Scientist: The target is the YcgL domain-containing protein EDC23_2505 from Thiohalophilus: MNAVSCYVYRSRRKPGTYVYLPVENDWSDVPEHIQQILGETEQFLELALTPERQLALCTGADVIAAIQEQGFYLQMPPGDKSVTSL

The starting binder is a nanobody, numbered sequentially along its chain: EVQLVESGGGLVQPGGSLTLSCAASGFSVSNAILAWYRQAPGKKRELVAGIDLDGDTFYADSVKGRFTISRDNAKNSVYLQMNSLRAEDTAVYYCAALYFSPSPSGSNKLYWGQGTLVTVSS

Predicted complex (target, then binder):
Amino acid sequence: MNAVSCYVYRSRRKPGTYVYLPVENDWSDVPEHIQQILGETEQFLELALTPERQLALCTGADVIAAIQEQGFYLQMPPGDKSVTSL
Amino acid sequence: EVQLVESGGGLVQPGGSLTLSCAASGFSVSNAILAWYRQAPGKKRELVAGIDLDGDTFYADSVKGRFTISRDNAKNSVYLQMNSLRAEDTAVYYCAALYFSPSPSGSNKLYWGQGTLVTVSS
Repeated sequence: MNAVSCYVYRSRRKPGTYVYLPVENDWSDVPEHIQQILGETEQFLELALTPERQLALCTGADVIAAIQEQGFYLQMPPGDKSVTSL
Repeated sequence: EVQLVESGGGLVQPGGSLTLSCAASGFSVSNAILAWYRQAPGKKRELVAGIDLDGDTFYADSVKGRFTISRDNAKNSVYLQMNSLRAEDTAVYYCAALYFSPSPSGSNKLYWGQGTLVTVSS
């Protein structure tokens, strides 16, 4: 099983913005400017990710790769694709 | 390929001014969270200034009122205007970007430039 434990925090200041961490409440790998942007956060959920997991805006593979390379994954609100016609 | 190239560093007297530039290639700065960091010899790298996707800026307390970060999407560049420079501002300054790939890929990645040296000497 290639699942990776993740702890998801949401930003109160920037709705729709989430950060995924591999260790609960361990922000040491998150650059300070990213923490400044997030402001106050709260734990939103805890989950086990596989690379094949489909998330709203990405895949489990995207999150796992970012965690392995840089120690966190930042999810921003989606682009404005919902208004592409009419 | 993604690159961040800083320029504009040099030797300046206390009270002087410098403008640092960071030219980005391989991505649009409009799709990145951008920052300037600095590292003095024997010290850890520290945040100086940042600008988010919405254009909101933030500064370290030690530089507020003296430094200004800005972004020019047309030139694909980020700048740091440094005024009223002090000896303690002496450091290598690094440009950083957290770039967000266009959909459907949700990947994002942190990039660093190679740095530009600023020396403030009386």

Colleague: All the structures and outcomes we discuss are computed, not measured.

Scientist: What happens with D52L in the binder's CDR2 together with S103D in CDR3?

Colleague: The modelled interface deteriorates sharply. D52 originally forms a salt bridge with target K14 and lies against target I37, while S103 has no stable contact. Leucine cannot keep that charge pair, but the mutant has no reliable pose, and neither mutation can be blamed alone.

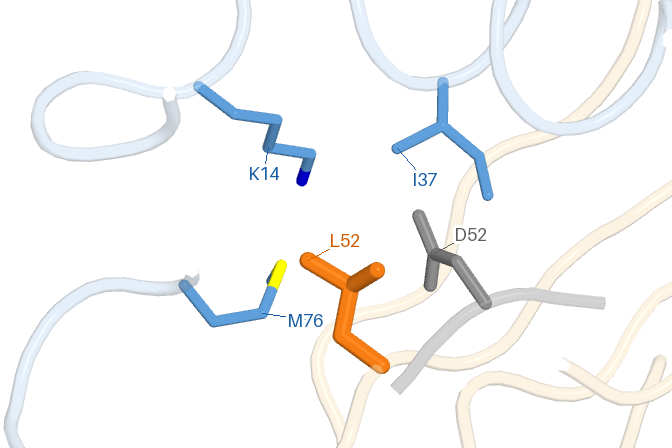
D52L is shown near target K14, I37 and M76, with the old side chain gray, the new one orange and target residues blue. Here and below, any dashes link polar atoms that lie close in one sampled model; the text follows the consensus of the predictions, so the two can differ.

Scientist: And pairing S103D with A35S in CDR1?

Colleague: That is also a large predicted loss. The methyl group of A35 rests against target H33, and serine puts a hydroxyl there. The new complex is too uncertain to read. Both designs share S103D, so it could be responsible, but nothing isolates it.

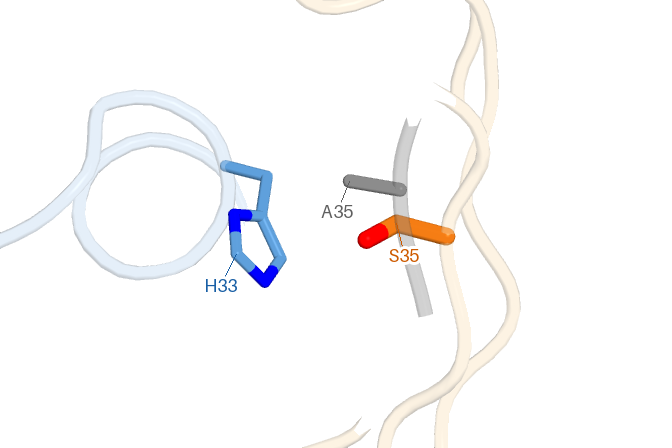
A35S is shown beside target H33.

Scientist: What about N108V with K109R, in CDR3?

Colleague: The pair is predicted to bind far worse, so we keep the starting design. N108 touches target Y73 and hydrogen-bonds to the backbone of target L74, while K109 forms a salt bridge with target E69. Valine removes a polar amide, and arginine keeps the charge but changes its shape. Without a dependable pose, I cannot tell which matters.

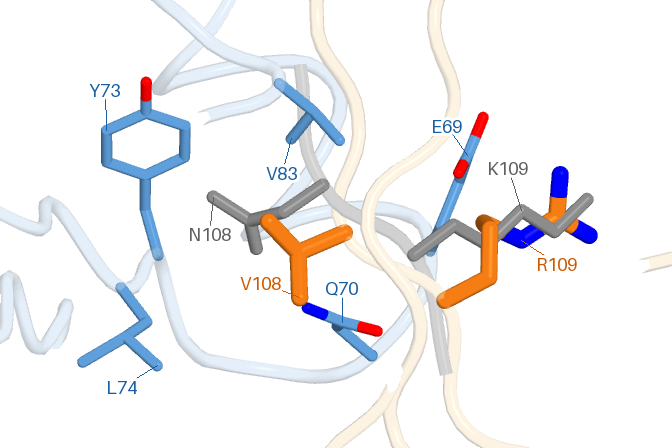
N108V and K109R are shown with target E69, Q70, Y73 and L74.

Scientist: How does F100M, also in CDR3, fare?

Colleague: The modelled interface improves, making this the best design so far. Methionine contacts target L74 and M76, just as phenylalanine does. The partners don't explain the gain, though a flexible chain may settle against these hydrophobic residues more easily than a rigid ring.

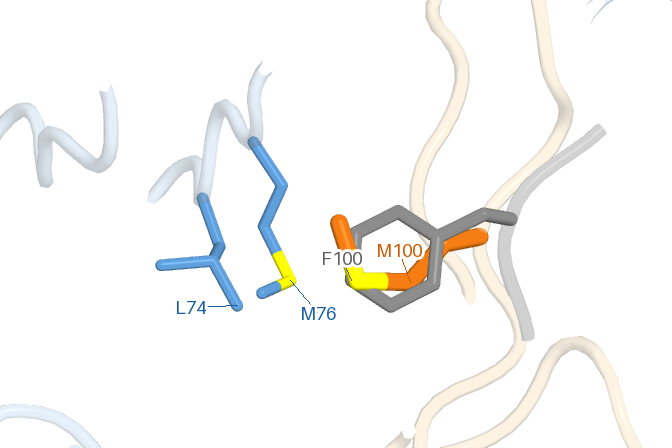
F100M is shown with target L74 and M76.

Scientist: Keeping M100, what does D54I do in CDR2?

Colleague: It is predicted to weaken binding, so D54 stays. The aspartate forms a salt bridge with target K14, which isoleucine cannot do, and the mutant cannot be placed on the target with confidence. This single change suggests that a negative charge here is useful.

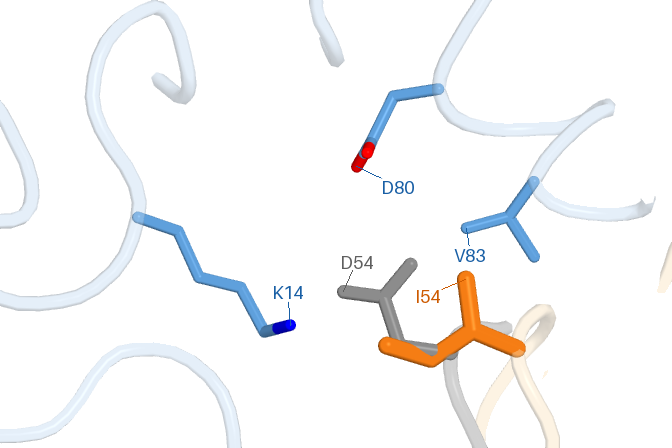
D54I is shown near target K14, D80 and V83.

Scientist: And N108Q in CDR3?

Colleague: It gives a predicted gain and joins M100 in the best design so far. Glutamine keeps the contact with target Y73 and the hydrogen bond to the target's L74 backbone, while adding a hydrogen bond to target Q70. Its extra methylene plausibly gives the amide a better reach.

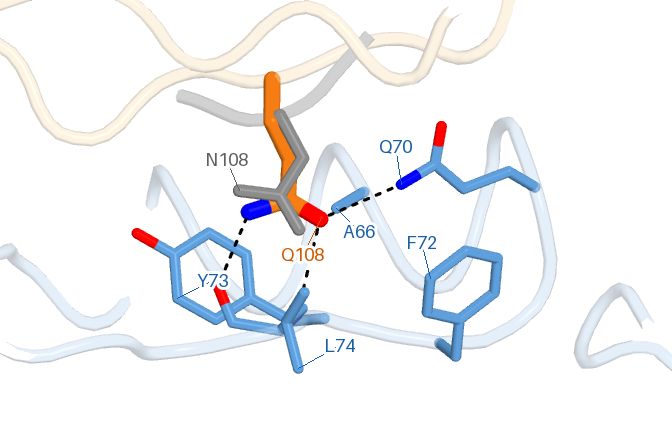
N108Q is shown with target Q70, Y73 and L74.

Scientist: Suppose we combine F58V in CDR2 with M100K.

Colleague: The calculation favors the pair, and both enter the best design so far. V58 still touches target Q36 and I37 but gives up the ring's contact with target H33. K100 leaves target L74 and M76 to form a salt bridge with target D62.

Elsewhere, binder I33 trades target I37 for M76 and L86, binder L47 reaches target Q36, and binder G106 loses its backbone hydrogen bond to target Y73. Either mutation, or the rearrangement they bring together, could account for the gain.

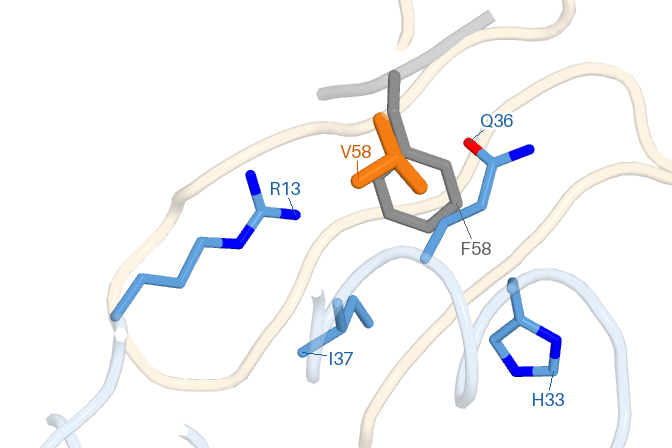
F58V is shown with target H33, Q36 and I37.

Scientist: With V58, K100 and Q108 in place, what about L98Y in CDR3?

Colleague: It is strongly disfavored by the calculation. Tyrosine keeps leucine's contacts with target I34, F72 and L74 and even adds a hydrogen bond to target Q70. However, binder I33 and L53 lose target L86, and binder D52 loses target M76. The larger ring may disturb how the neighboring loops sit.

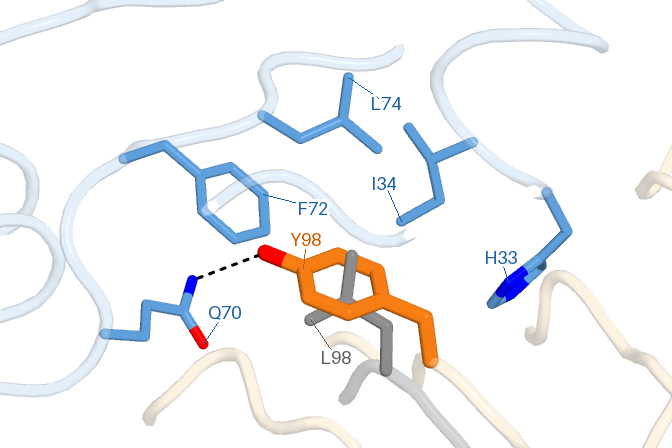
L98Y is shown among target I34, Q70, F72 and L74.

Scientist: What if V58L is combined with Q108N?

Colleague: The predicted loss is large. L58 has the same target partners as valine, Q36 and I37. N108 still hydrogen-bonds to the target's L74 backbone, but it reaches target Q70 through its own backbone and no longer nestles against target Y73 and L74. New contacts from binder K100 to target M76 and P77 don't compensate. This fits the earlier preference for glutamine, although leucine may contribute.

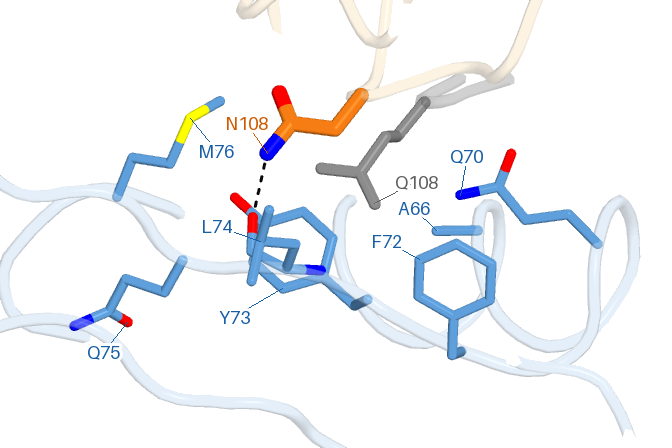
Q108N is shown with target Q70, Y73 and L74.

Scientist: How about V58W on its own?

Colleague: That design is predicted to bind much worse. Tryptophan retains target Q36 and I37 and adds H33, while the binder's framework residue L47 loses target Q36. The bulky indole may fit awkwardly against this target helix despite touching more of it.

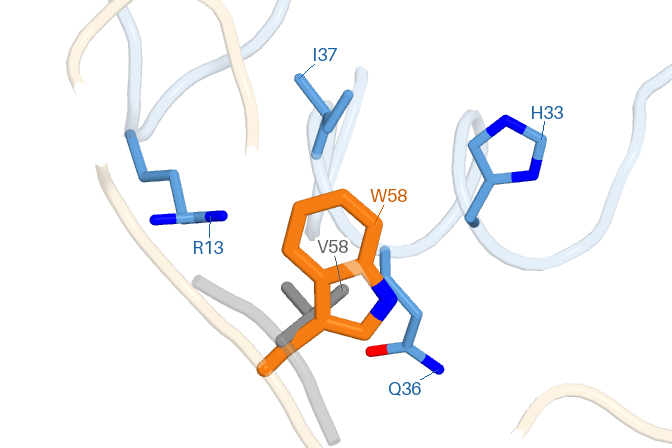
V58W is shown beside target H33, Q36 and I37.

Scientist: And V58G, at the other extreme of size?

Colleague: The modelled interface deteriorates. Where valine sits against target Q36 and I37, glycine only grazes Q36, although binder I33 picks up I37. Removing the side chain probably leaves the helix poorly covered and may also loosen the binder's backbone.

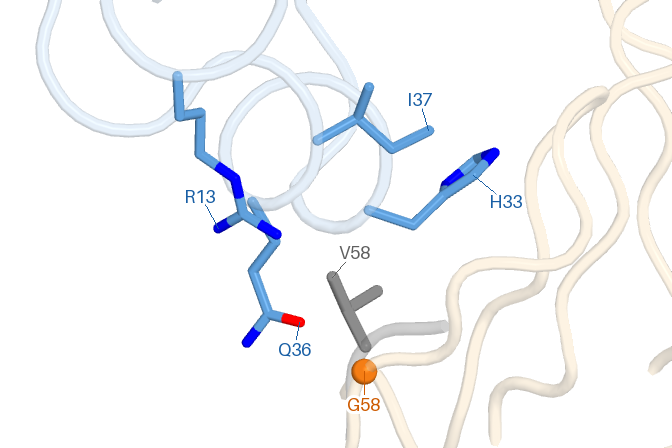
V58G is shown beside target H33, Q36 and I37.

Scientist: What does D56L do, nearby in CDR2?

Colleague: Predicted binding is about the same, so D56 stays. Its salt bridge with target K14 gives way to a leucine contact with target I37. Binder V58 also gains target H33, while binder D52 loses target M76. Hydrophobic contact may offset the lost charge pair, especially with binder D52 and D54 still available to the lysine.

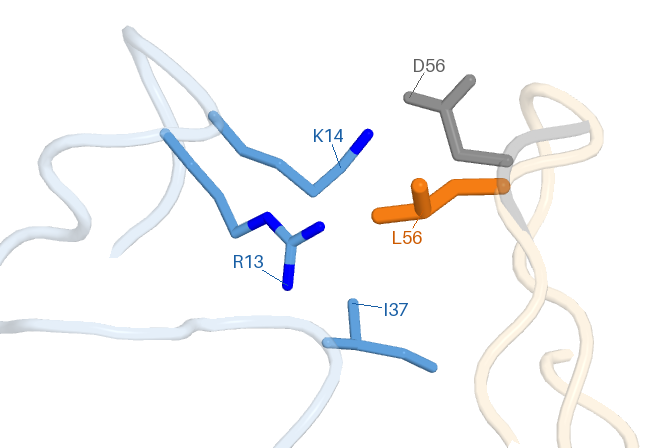
D56L is shown with target R13, K14 and I37.

Scientist: Back in CDR3, how does Q108W compare?

Colleague: It is a predicted loss. Tryptophan lies against target L74 and M76 and bonds to target Q70 through its backbone, but it lacks glutamine's contact with target Y73 and hydrogen bond to the L74 backbone. Binder S107 takes up Y73, while binder I33 and L53 lose target L86. Extra hydrophobic surface seems a poor substitute for the amide.

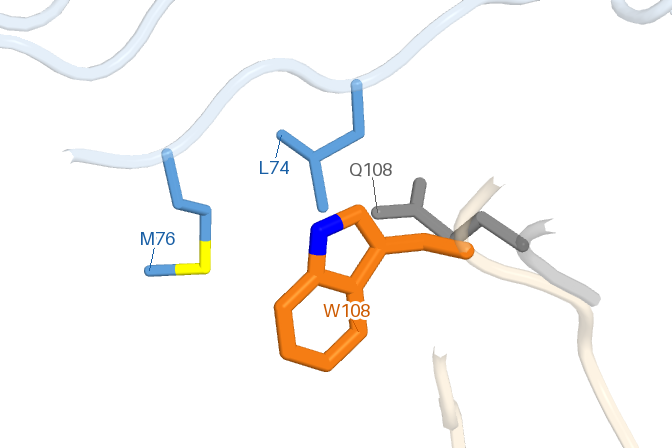
Q108W is shown with target L74 and M76, with the old binder laid onto the new pose.

Scientist: What about V58I?

Colleague: The calculation has no real preference, and valine remains. Isoleucine contacts target H33 and Q36 instead of Q36 and I37, and binder K100 gains target L86. Both side chains are modest in size and branch next to the backbone, which may be why either suits this helix.

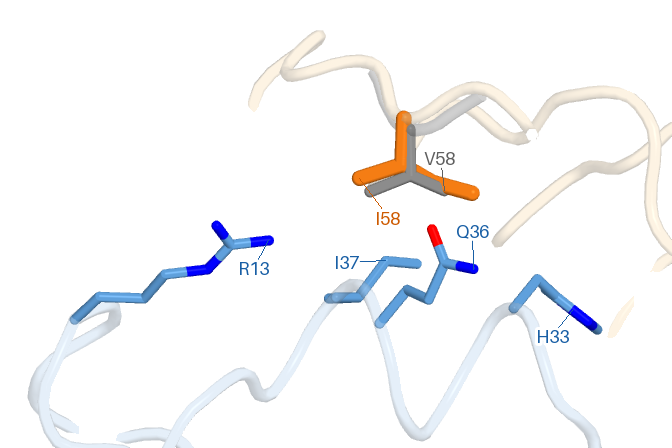
V58I is shown beside target H33, Q36 and I37.

Scientist: And Y59Q, at the adjacent CDR2 position?

Colleague: The modelled interface neither improves nor deteriorates appreciably, so the mutation is not kept. Tyrosine only brushes target Q36, and glutamine has no lasting contact. Binder L47 also loses Q36 here without evident cost, so that loss alone is unlikely to explain the V58W result.

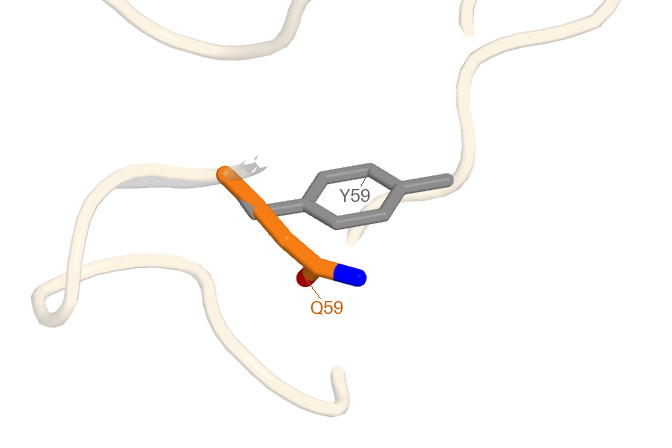
Y59Q is shown with no target residue close enough to be drawn.

Scientist: What happens with Q108M?

Colleague: It is predicted to weaken binding greatly. Like tryptophan, methionine contacts target L74 and M76 and bonds to target Q70 through its backbone, losing target Y73 and the hydrogen bond to the L74 backbone. The binder also shifts on the target, and its I33, L47 and D52 lose contacts. Since methionine is close to glutamine in size, the polar amide is probably what helps hold the pose.

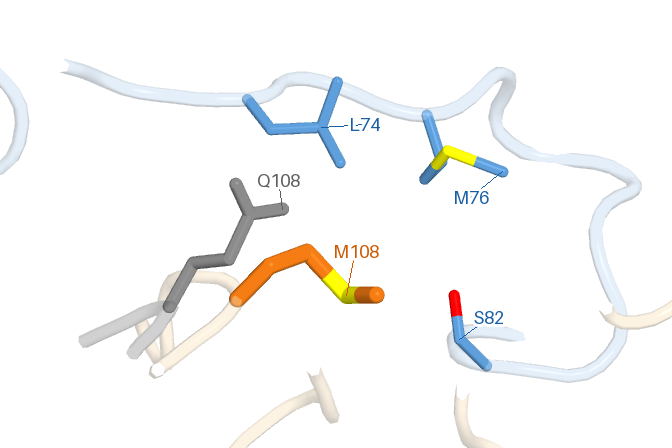
Q108M is shown with target L74, M76 and S82, with the old binder laid onto the new pose.

Scientist: How does L98F fare?

Colleague: It is predicted to bind worse. Phenylalanine keeps target I34, F72 and L74 and also touches Q70, yet binder I33 and L53 again lose target L86, and binder D52 loses target M76. Seeing the same losses as with tyrosine suggests that the ring itself fits less well than leucine, even without a hydroxyl.

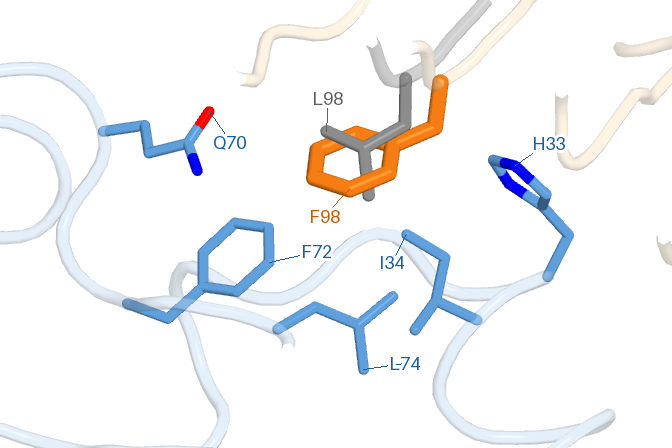
L98F is shown among target I34, Q70, F72 and L74.

Scientist: And N31V in CDR1?

Colleague: There is no clear predicted gain or loss, and N31 stays. Asparagine skims target V83, T84 and L86, while valine skims only L86. The position appears too peripheral for this swap to matter.

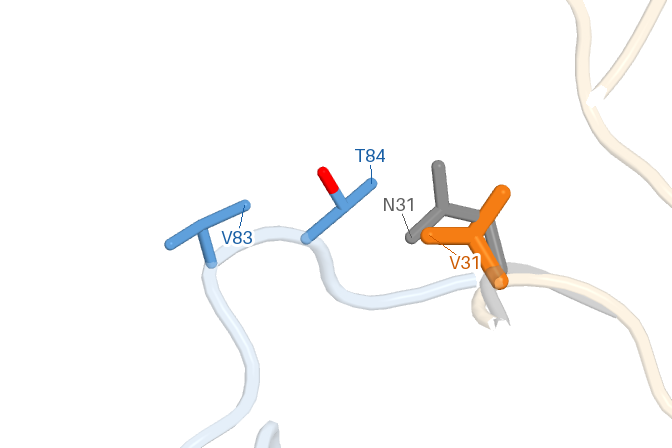
N31V is shown near target V83 and T84.

Scientist: What about G55D in CDR2 together with K100F?

Colleague: Predicted binding is roughly unchanged, so neither is carried forward. Position 55 has no stable target contact either way. F100 gives up the salt bridge with target D62 and returns to target L74 and M76. Binder G106 gains backbone hydrogen bonds to target D62 and Y73, while binder I33 and D52 lose target M76, and I33 also loses L86. These may be comparable arrangements, though an effect of G55D cannot be separated out.

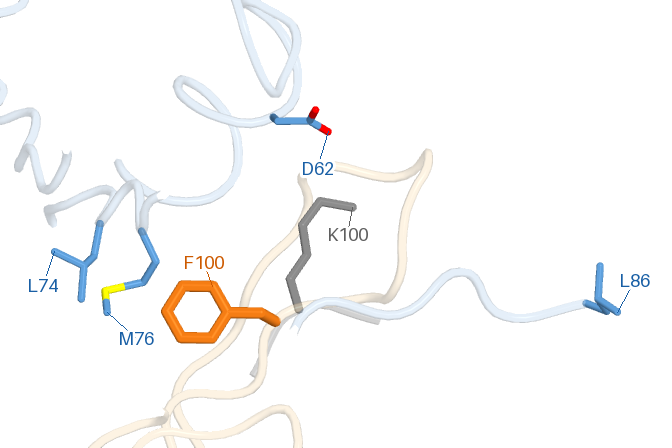
K100F is shown with target D62, L74, M76 and L86.

Scientist: Which design is best overall?

Colleague: The one carrying F58V, F100K and N108Q relative to the start. Its interface is modelled with confidence, and it is predicted to bind far better than the starting nanobody: EVQLVESGGGLVQPGGSLTLSCAASGFSVSNAILAWYRQAPGKKRELVAGIDLDGDTVYADSVKGRFTISRDNAKNSVYLQMNSLRAEDTAVYYCAALYKSPSPSGSQKLYWGQGTLVTVSS

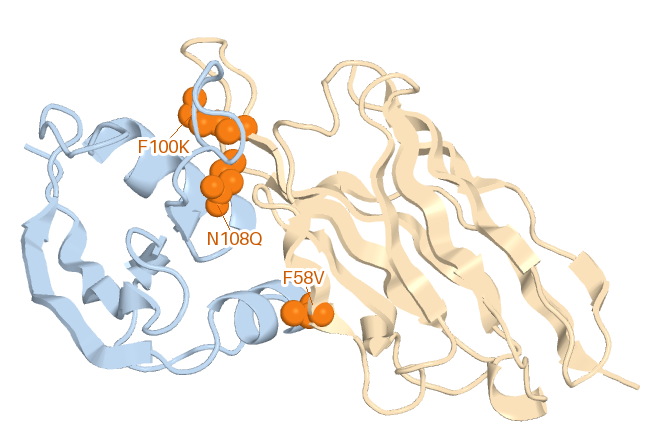
The final complex is shown with the target pale blue, the binder pale orange and the side chains that differ from the start as orange spheres.

Scientist: So what does this target want from a binder?

Colleague: In CDR3, the predictions favor glutamine at 108, hydrogen-bonding to target Q70 and the L74 backbone, and leucine at 98 against target I34, F72 and L74. Position 100 seems more permissive, taking either a lysine paired with target D62 or a hydrophobic side chain against target L74 and M76, where methionine is favored over phenylalanine.

In CDR2, they favor valine or isoleucine at 58 against the target helix, and aspartates around target K14. The case is clearest for D54, whereas D52 is never changed alone and D56 can give way to leucine. Binder I33, A35, Y37 and L47 also meet the target helix, with Y37 hydrogen-bonding to target E32 and H33, and binder L53 covers target M76 and L86, though their individual preferences remain unknown.

The calculations argue against aromatic rings at 98, tryptophan or glycine at 58, isoleucine at 54 and hydrophobic replacements at 108. They appear to reward side chains that fit their own site while leaving the neighboring loops seated on the target.